Client: Which part of the target does this binder cover?

Consultant: The target is a DUF3990 domain-containing protein from a Candidatus Parcubacteria bacterium. The binder, an antibody Fv, lies over an exposed loop rich in arginine, histidine, proline and tyrosine. Beside that loop are a patch of strand and helix residues and a second loop carrying a tryptophan. The heavy chain makes most of the contact, largely through its third CDR, and the light chain covers one edge.

Client: These are the sequences I'm starting from, with each chain numbered sequentially from its first residue.
Target: MTYLYHGSTTQNLKILEPRKRHTPYGEMNASIYATPSPAFAAAHSFPWTTDEGVELNVHGDHIVLTLPIGMKVRLQVPVSIYKVEDTGFVPTVKEITGYTWHTEQPVEIIEEIKYLSVEEAIVRSGGEVKYI
Starting design: VH: EVQLVQSGAEVKKPGESLKISCKGSGYNFSKSYLGWVRQMPGEGLEWLGIIDIADSDTKYSPSFQGQVTISVDKSINTAYLHWSSLKASDTAMYFCARYKTMYDNLLVVSLGLDPWGQGTLVTVSS VL: EIQMTQSPSTLSASVGDRVTITCRASQSISDDLAWYQQKPGKAPKLLIYKASTLQSGVPSRFSASGSGTEFTLTISGLQPDDFATYYCQQYYKVFSAFGQGTKVEIK

Consultant: Everything we discuss, structures and outcomes alike, is computed; nothing has been measured. The starting design is our first working design, and each candidate is compared with whichever design holds that place at the time.

Client: Take heavy K31A, in CDR-H1. Is that candidate a stronger binder than the working design?

Consultant: No, the prediction is equivalent, so the working design stays as it is. Heavy Lys31 only grazes the target's Leu56 and Ile96, and Ala31 has no lasting contact. The swap probably matters little because there was so little contact to lose.

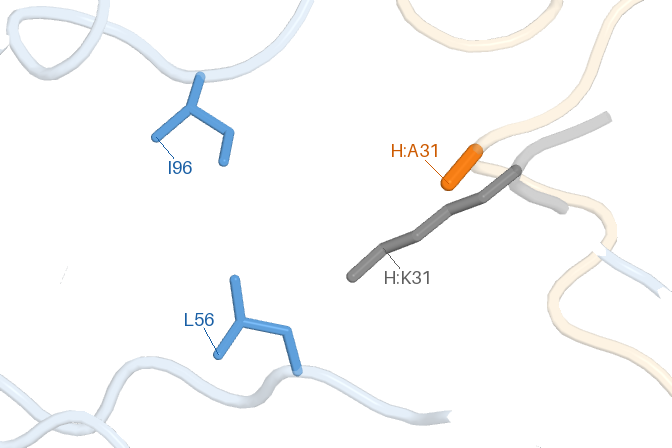
Close-up of heavy K31A near target Leu56 and Ile96, with the old side chain in gray, the new one in orange and the target in blue. Dashes in these pictures mark polar contacts in a single prediction; the text goes by what most predictions agree on, which may be fewer bonds.

Client: Now three heavy-chain swaps together: N28D/D57I/L107F, one in each CDR. Do they undermine what the working design already does well?

Consultant: Yes, by a wide margin in the prediction, and none is kept. Heavy Asn28 has no lasting contact to begin with. Heavy Asp57 forms a salt bridge with the target's Lys94, and both packs on and hydrogen-bonds to Tyr25. Heavy Leu107 packs on Arg21, Thr23 and Tyr33. The model finds no reliable placement for the new complex. Isoleucine cannot supply aspartate's charge, which may contribute, but the three effects can't be separated here.

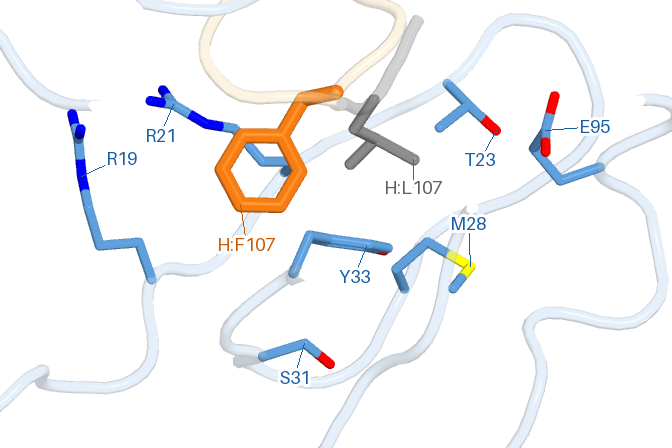
Close-up of heavy L107F, one of the three swaps, with target residues including Arg21, Thr23 and Tyr33.

Client: What about heavy Y33M, in CDR-H1? Is it likely to be harmful to binding?

Consultant: Yes, the prediction is strongly harmful, and Tyr33 stays. Heavy Tyr33 packs on the target's Pro24 and Tyr25. With methionine there, the model no longer places the complex with confidence. Methionine is hydrophobic but has no aromatic ring, and that is a plausible reason for the loss.

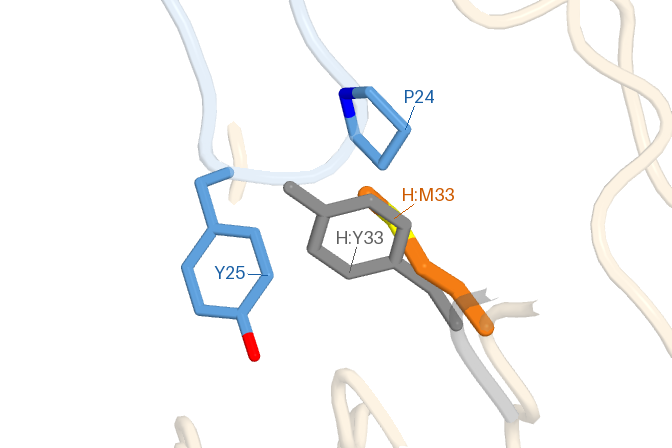
Close-up of heavy Y33M with target Pro24 and Tyr25.

Client: Next, a mixed set: heavy D57P/L106S with light D32E. An improvement or a regression?

Consultant: A regression, the model predicts, and a plain one, so all three are dropped. Heavy Asp57 again gives up its links to the target's Tyr25 and Lys94. Heavy Leu106, in CDR-H3, sits among Tyr33, Ala34, Thr35, Phe40 and His44. Light Asp32, in CDR-L1, packs on and hydrogen-bonds to His22. The new pose is unreliable. Proline has no charge and serine is small and polar, so either could hurt, but this candidate can't say which does.

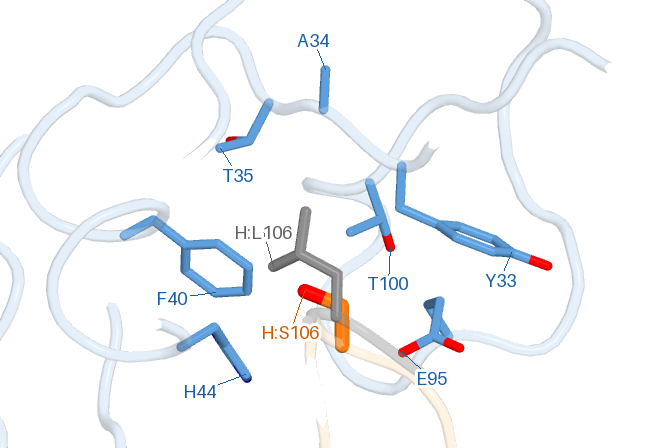
Close-up of heavy L106S, one of the three swaps, with target residues including Tyr33, Phe40 and His44.

Client: Heavy Y103G, then, in the middle of CDR-H3. Is it a stronger binder than the working design?

Consultant: No, it is predicted to be weaker, and it isn't adopted. Heavy Tyr103 packs on the target's His44 and Trp48, and its backbone pairs with that of Trp48. Once glycine replaces it, the pose can't be trusted. Glycine has no side chain to cover those two residues, which probably explains the setback.

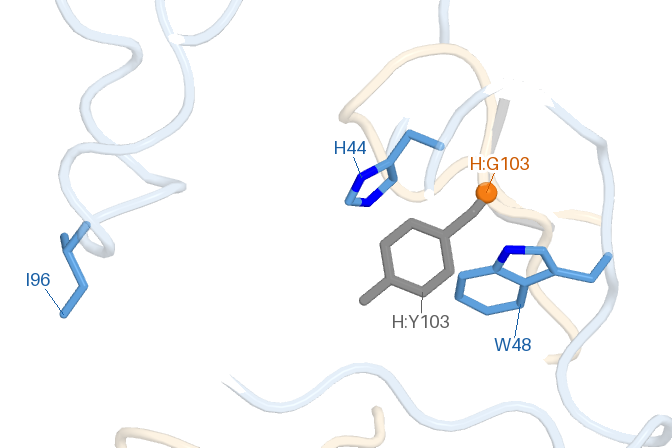
Close-up of heavy Y103G with target His44, Trp48 and Ile96.

Client: Does heavy T58R, in CDR-H2, undermine what the working design does well?

Consultant: No, it keeps pace in the prediction, and the working design is unchanged. Heavy Thr58 makes only marginal contact with the target's Tyr25. With arginine there, the residue's backbone hydrogen-bonds to Tyr25, and light Tyr92 gains a backbone hydrogen bond to His22. The contacts don't show why these additions bring no advantage.

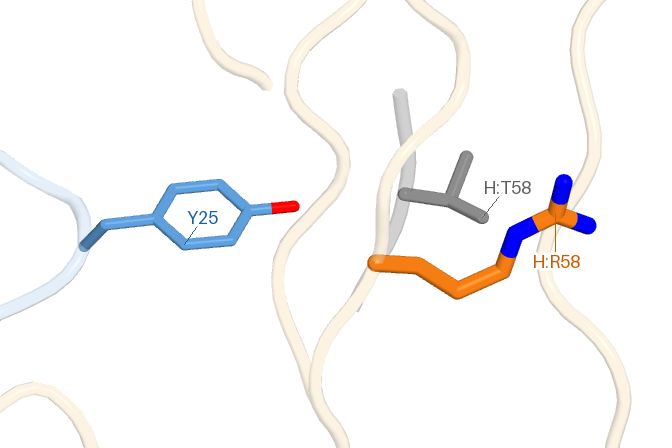
Close-up of heavy T58R with target Tyr25.

Client: Back to position 103, with heavy Y103V. Is that likely to be harmful?

Consultant: No, it is likely beneficial according to the model, so Val103 enters the working design. The valine still packs on the target's His44 and Trp48 and keeps the backbone pairing with Trp48. Heavy Leu111 also comes to pack on Thr49. It seems that a compact hydrophobic side chain is enough here, whereas glycine offers none.

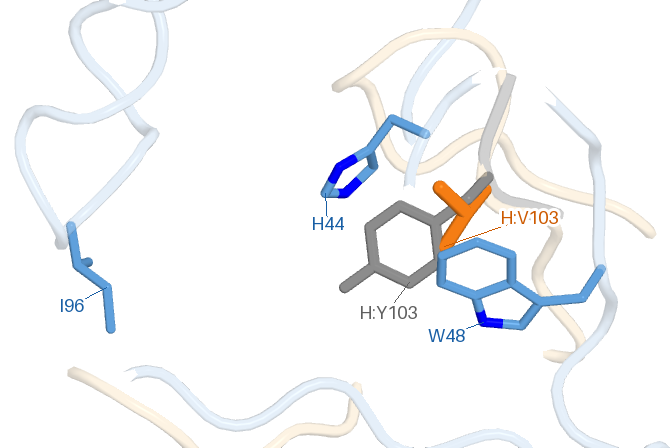
Close-up of heavy Y103V with target His44, Trp48 and Ile96.

Client: With Val103 in place, consider heavy V108A, further along CDR-H3. Improvement or regression?

Consultant: An improvement, by prediction, and Ala108 is carried forward. The residue itself touches the target's Thr23 and Pro24 only lightly, before and after. The visible changes are elsewhere: heavy Thr101 now packs on Pro24 and makes a backbone hydrogen bond to Thr50, and light Gln55 hydrogen-bonds to Asp51. Those contacts may account for the gain, but how the smaller side chain would bring them about isn't clear.

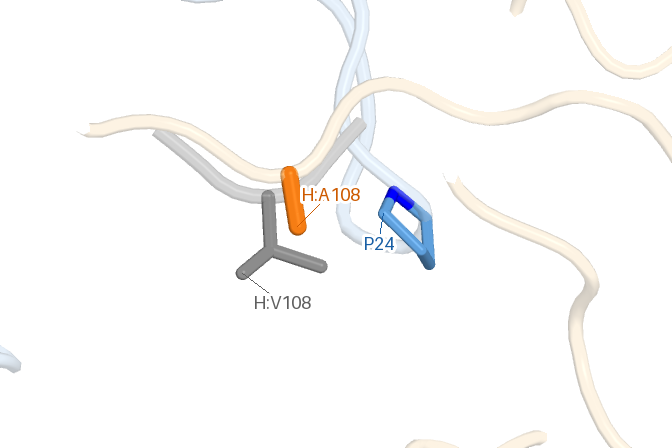
Close-up of heavy V108A with target Pro24.

Client: Now heavy N105Q/S110N, both in CDR-H3, with light D32N. Is this a stronger binder than the working design?

Consultant: Yes, it is predicted to be stronger, and all three swaps are carried forward. Heavy Asn105 packs on the target's His6, and its side chain hydrogen-bonds to Arg19 and to the backbone of Gly7. Gln105 keeps His6 and Arg19, exchanges Gly7 for Ser8, and adds backbone pairing with His44.

Heavy residue 110 pairs with His22 through its backbone either way. Serine also hydrogen-bonds to the backbone of Thr23 and packs on Pro24, while asparagine packs on both. Light Asp32 makes slight contact with His22, and Asn32 packs on it properly. Heavy Val109 loses its own packing on His22. The longer glutamine may simply reach more, but the credit can't be divided among the three.

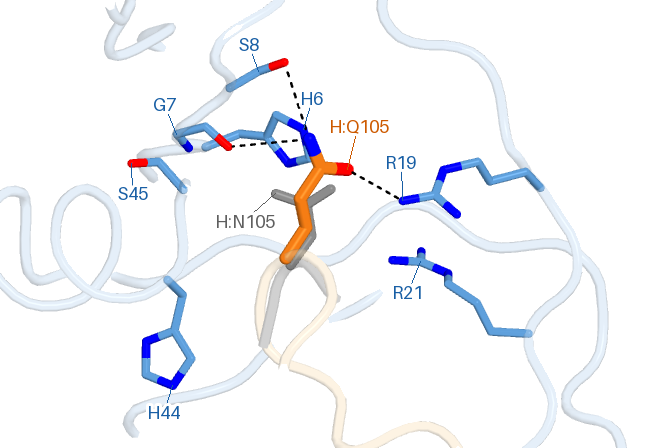
Close-up of heavy N105Q, one of the three swaps, with target residues including His6, Ser8, Arg19 and His44.

Client: Heavy L106S was part of an earlier set. On its own, does it undermine the working design?

Consultant: Yes, it does in the prediction, plainly, and Leu106 stays. Ser106 still packs on the target's Phe40 and His44 and gains a hydrogen bond to Thr100, but it loses Tyr33, Ala34 and Thr35. Heavy Gln105 picks up contacts with Arg21, Tyr33 and His44, while heavy Thr101, Val103 and Asp104 each lose one. The likely reason is that a small polar side chain fills this largely hydrophobic site poorly.

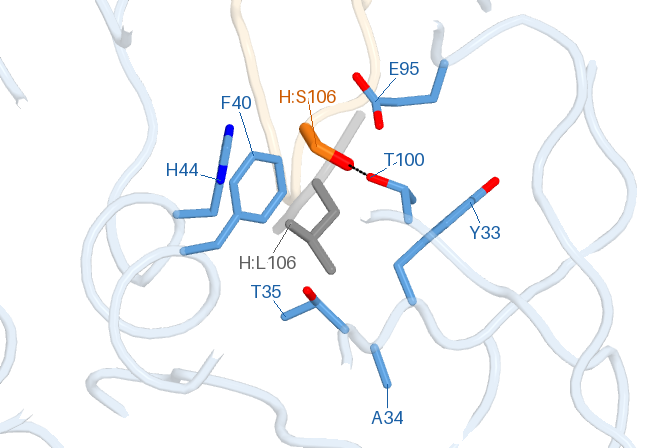
Close-up of heavy L106S with target residues including Tyr33, Ala34, Thr35, Phe40 and His44.

Client: Is heavy S30A, in CDR-H1, likely to be harmful?

Consultant: No, it is likely neutral by the model's reckoning, and the working design stands. Neither serine nor alanine makes lasting contact with the target here, so there is little for the swap to change.

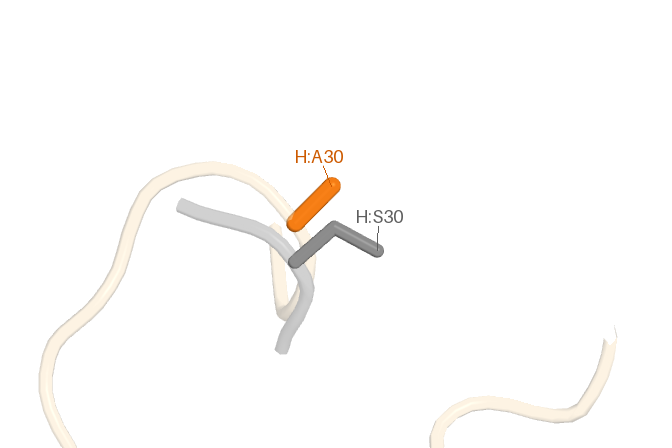
Close-up of heavy S30A, with no target residue close enough to be drawn.

Client: And heavy D57W, alone this time, in CDR-H2? Improvement or regression?

Consultant: A regression, and a large one in the prediction, so Asp57 remains. Trp57 still packs on the target's Tyr25, but the backbone hydrogen bond to Tyr25 and the salt bridge with Lys94 are gone. Heavy Ile50, Asp52 and Lys59 also stop packing on Tyr25. Tryptophan is bulky and uncharged, so it can't replace aspartate's attraction to lysine, and its size may disturb the neighbors.

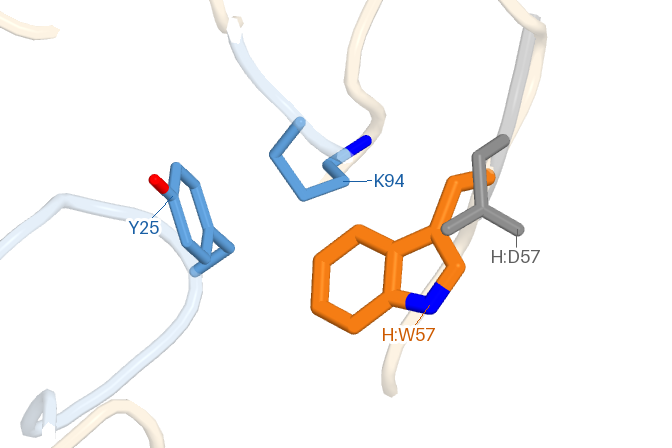
Close-up of heavy D57W with target Tyr25 and Lys94.

Client: Try heavy N110L, at a position already changed once. Is it stronger than the working design?

Consultant: No, it is predicted to be far weaker, and Asn110 is kept. Asn110 packs on the target's Thr23 and Pro24, and its backbone pairs with His22. With leucine the model can't settle on a dependable pose. Leucine is close to asparagine in size but not polar, so this spot may favor a polar side chain.

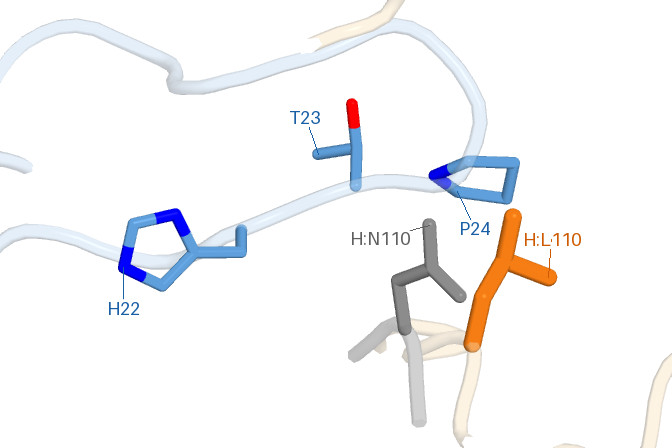
Close-up of heavy N110L with target His22, Thr23 and Pro24.

Client: Does heavy L107I undermine what the working design has in CDR-H3?

Consultant: No, it keeps pace in the prediction, and Leu107 stays. Ile107 still packs on the target's Arg21 and Tyr33 but trades Thr23 for Glu95. Heavy Lys59 and Gln105 each gain a hydrogen bond, to Tyr25 and Arg21, while heavy Asp104 no longer packs on Arg21. Leucine and isoleucine are alike in size and greasiness, which fits the even result.

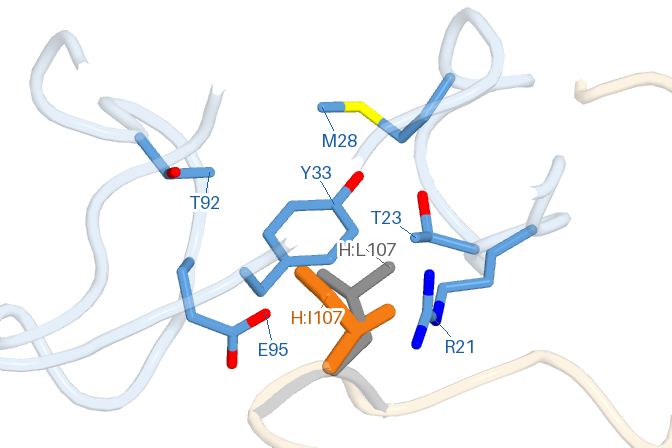
Close-up of heavy L107I with target residues including Arg21, Thr23, Tyr33 and Glu95.

Client: Heavy Y33N returns to CDR-H1. Is it likely to be harmful?

Consultant: Yes, strongly so in the prediction, and Tyr33 is retained. Asn33 barely reaches the target's Pro24 and loses Tyr25. Heavy Ile50 and Asp57 also lose contacts with Tyr25. Asparagine is smaller and has no ring, so it probably can't cover this surface as tyrosine does.

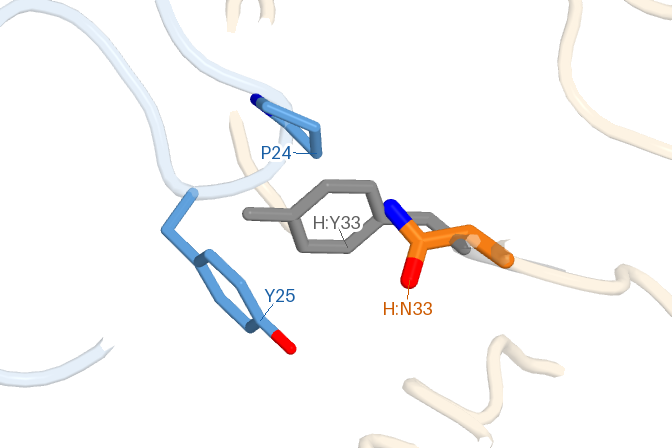
Close-up of heavy Y33N with target Pro24 and Tyr25.

Client: Which design is the best overall?

Consultant: The one carrying heavy Y103V/N105Q/V108A/S110N and light D32N. It is predicted to be far better than the starting design, and its modelled interface is confident.
Final design: VH: EVQLVQSGAEVKKPGESLKISCKGSGYNFSKSYLGWVRQMPGEGLEWLGIIDIADSDTKYSPSFQGQVTISVDKSINTAYLHWSSLKASDTAMYFCARYKTMVDQLLAVNLGLDPWGQGTLVTVSS VL: EIQMTQSPSTLSASVGDRVTITCRASQSISDNLAWYQQKPGKAPKLLIYKASTLQSGVPSRFSASGSGTEFTLTISGLQPDDFATYYCQQYYKVFSAFGQGTKVEIK

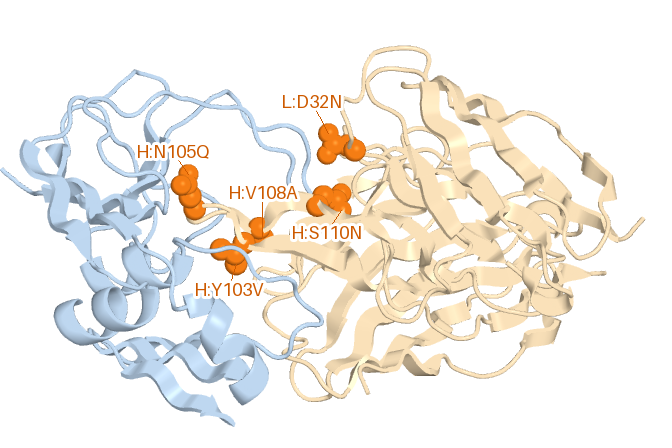
The whole final complex, with the target in pale blue, the binder in pale orange and the side chains that differ from the start as orange spheres.

Client: So what does this target want from a binder?

Consultant: The predictions favor a few firm anchors. Around the target's Pro24 and Tyr25, keep an aromatic tyrosine at heavy 33; neither methionine nor asparagine holds up. Keep an acid at heavy 57, facing Lys94. Tryptophan fails there alone, and isoleucine and proline appear only in sets that fail.

In CDR-H3, heavy 106 wants a greasy side chain among Tyr33, Ala34, Thr35, Phe40 and His44, and serine falls short even alone. Heavy 107 accepts leucine or isoleucine; phenylalanine was seen only in a failing set. At heavy 103, against His44 and Trp48, valine is favored over tyrosine, and glycine is best avoided. Alanine is favored over valine at 108.

Near His22, heavy 110 suits asparagine and not leucine. Gln105, Asn110 and light Asn32 arrived together, so their separate worth remains open. Heavy 30, 31 and 58 look tolerant, and the swaps tried there offer no predicted gain.

Other modelled contacts went untested: heavy Asp52 and Asp55 with Lys94, Lys100 with Asp51, and Asp104 with Arg19 and Arg21. Their opposite charges make them sensible to preserve.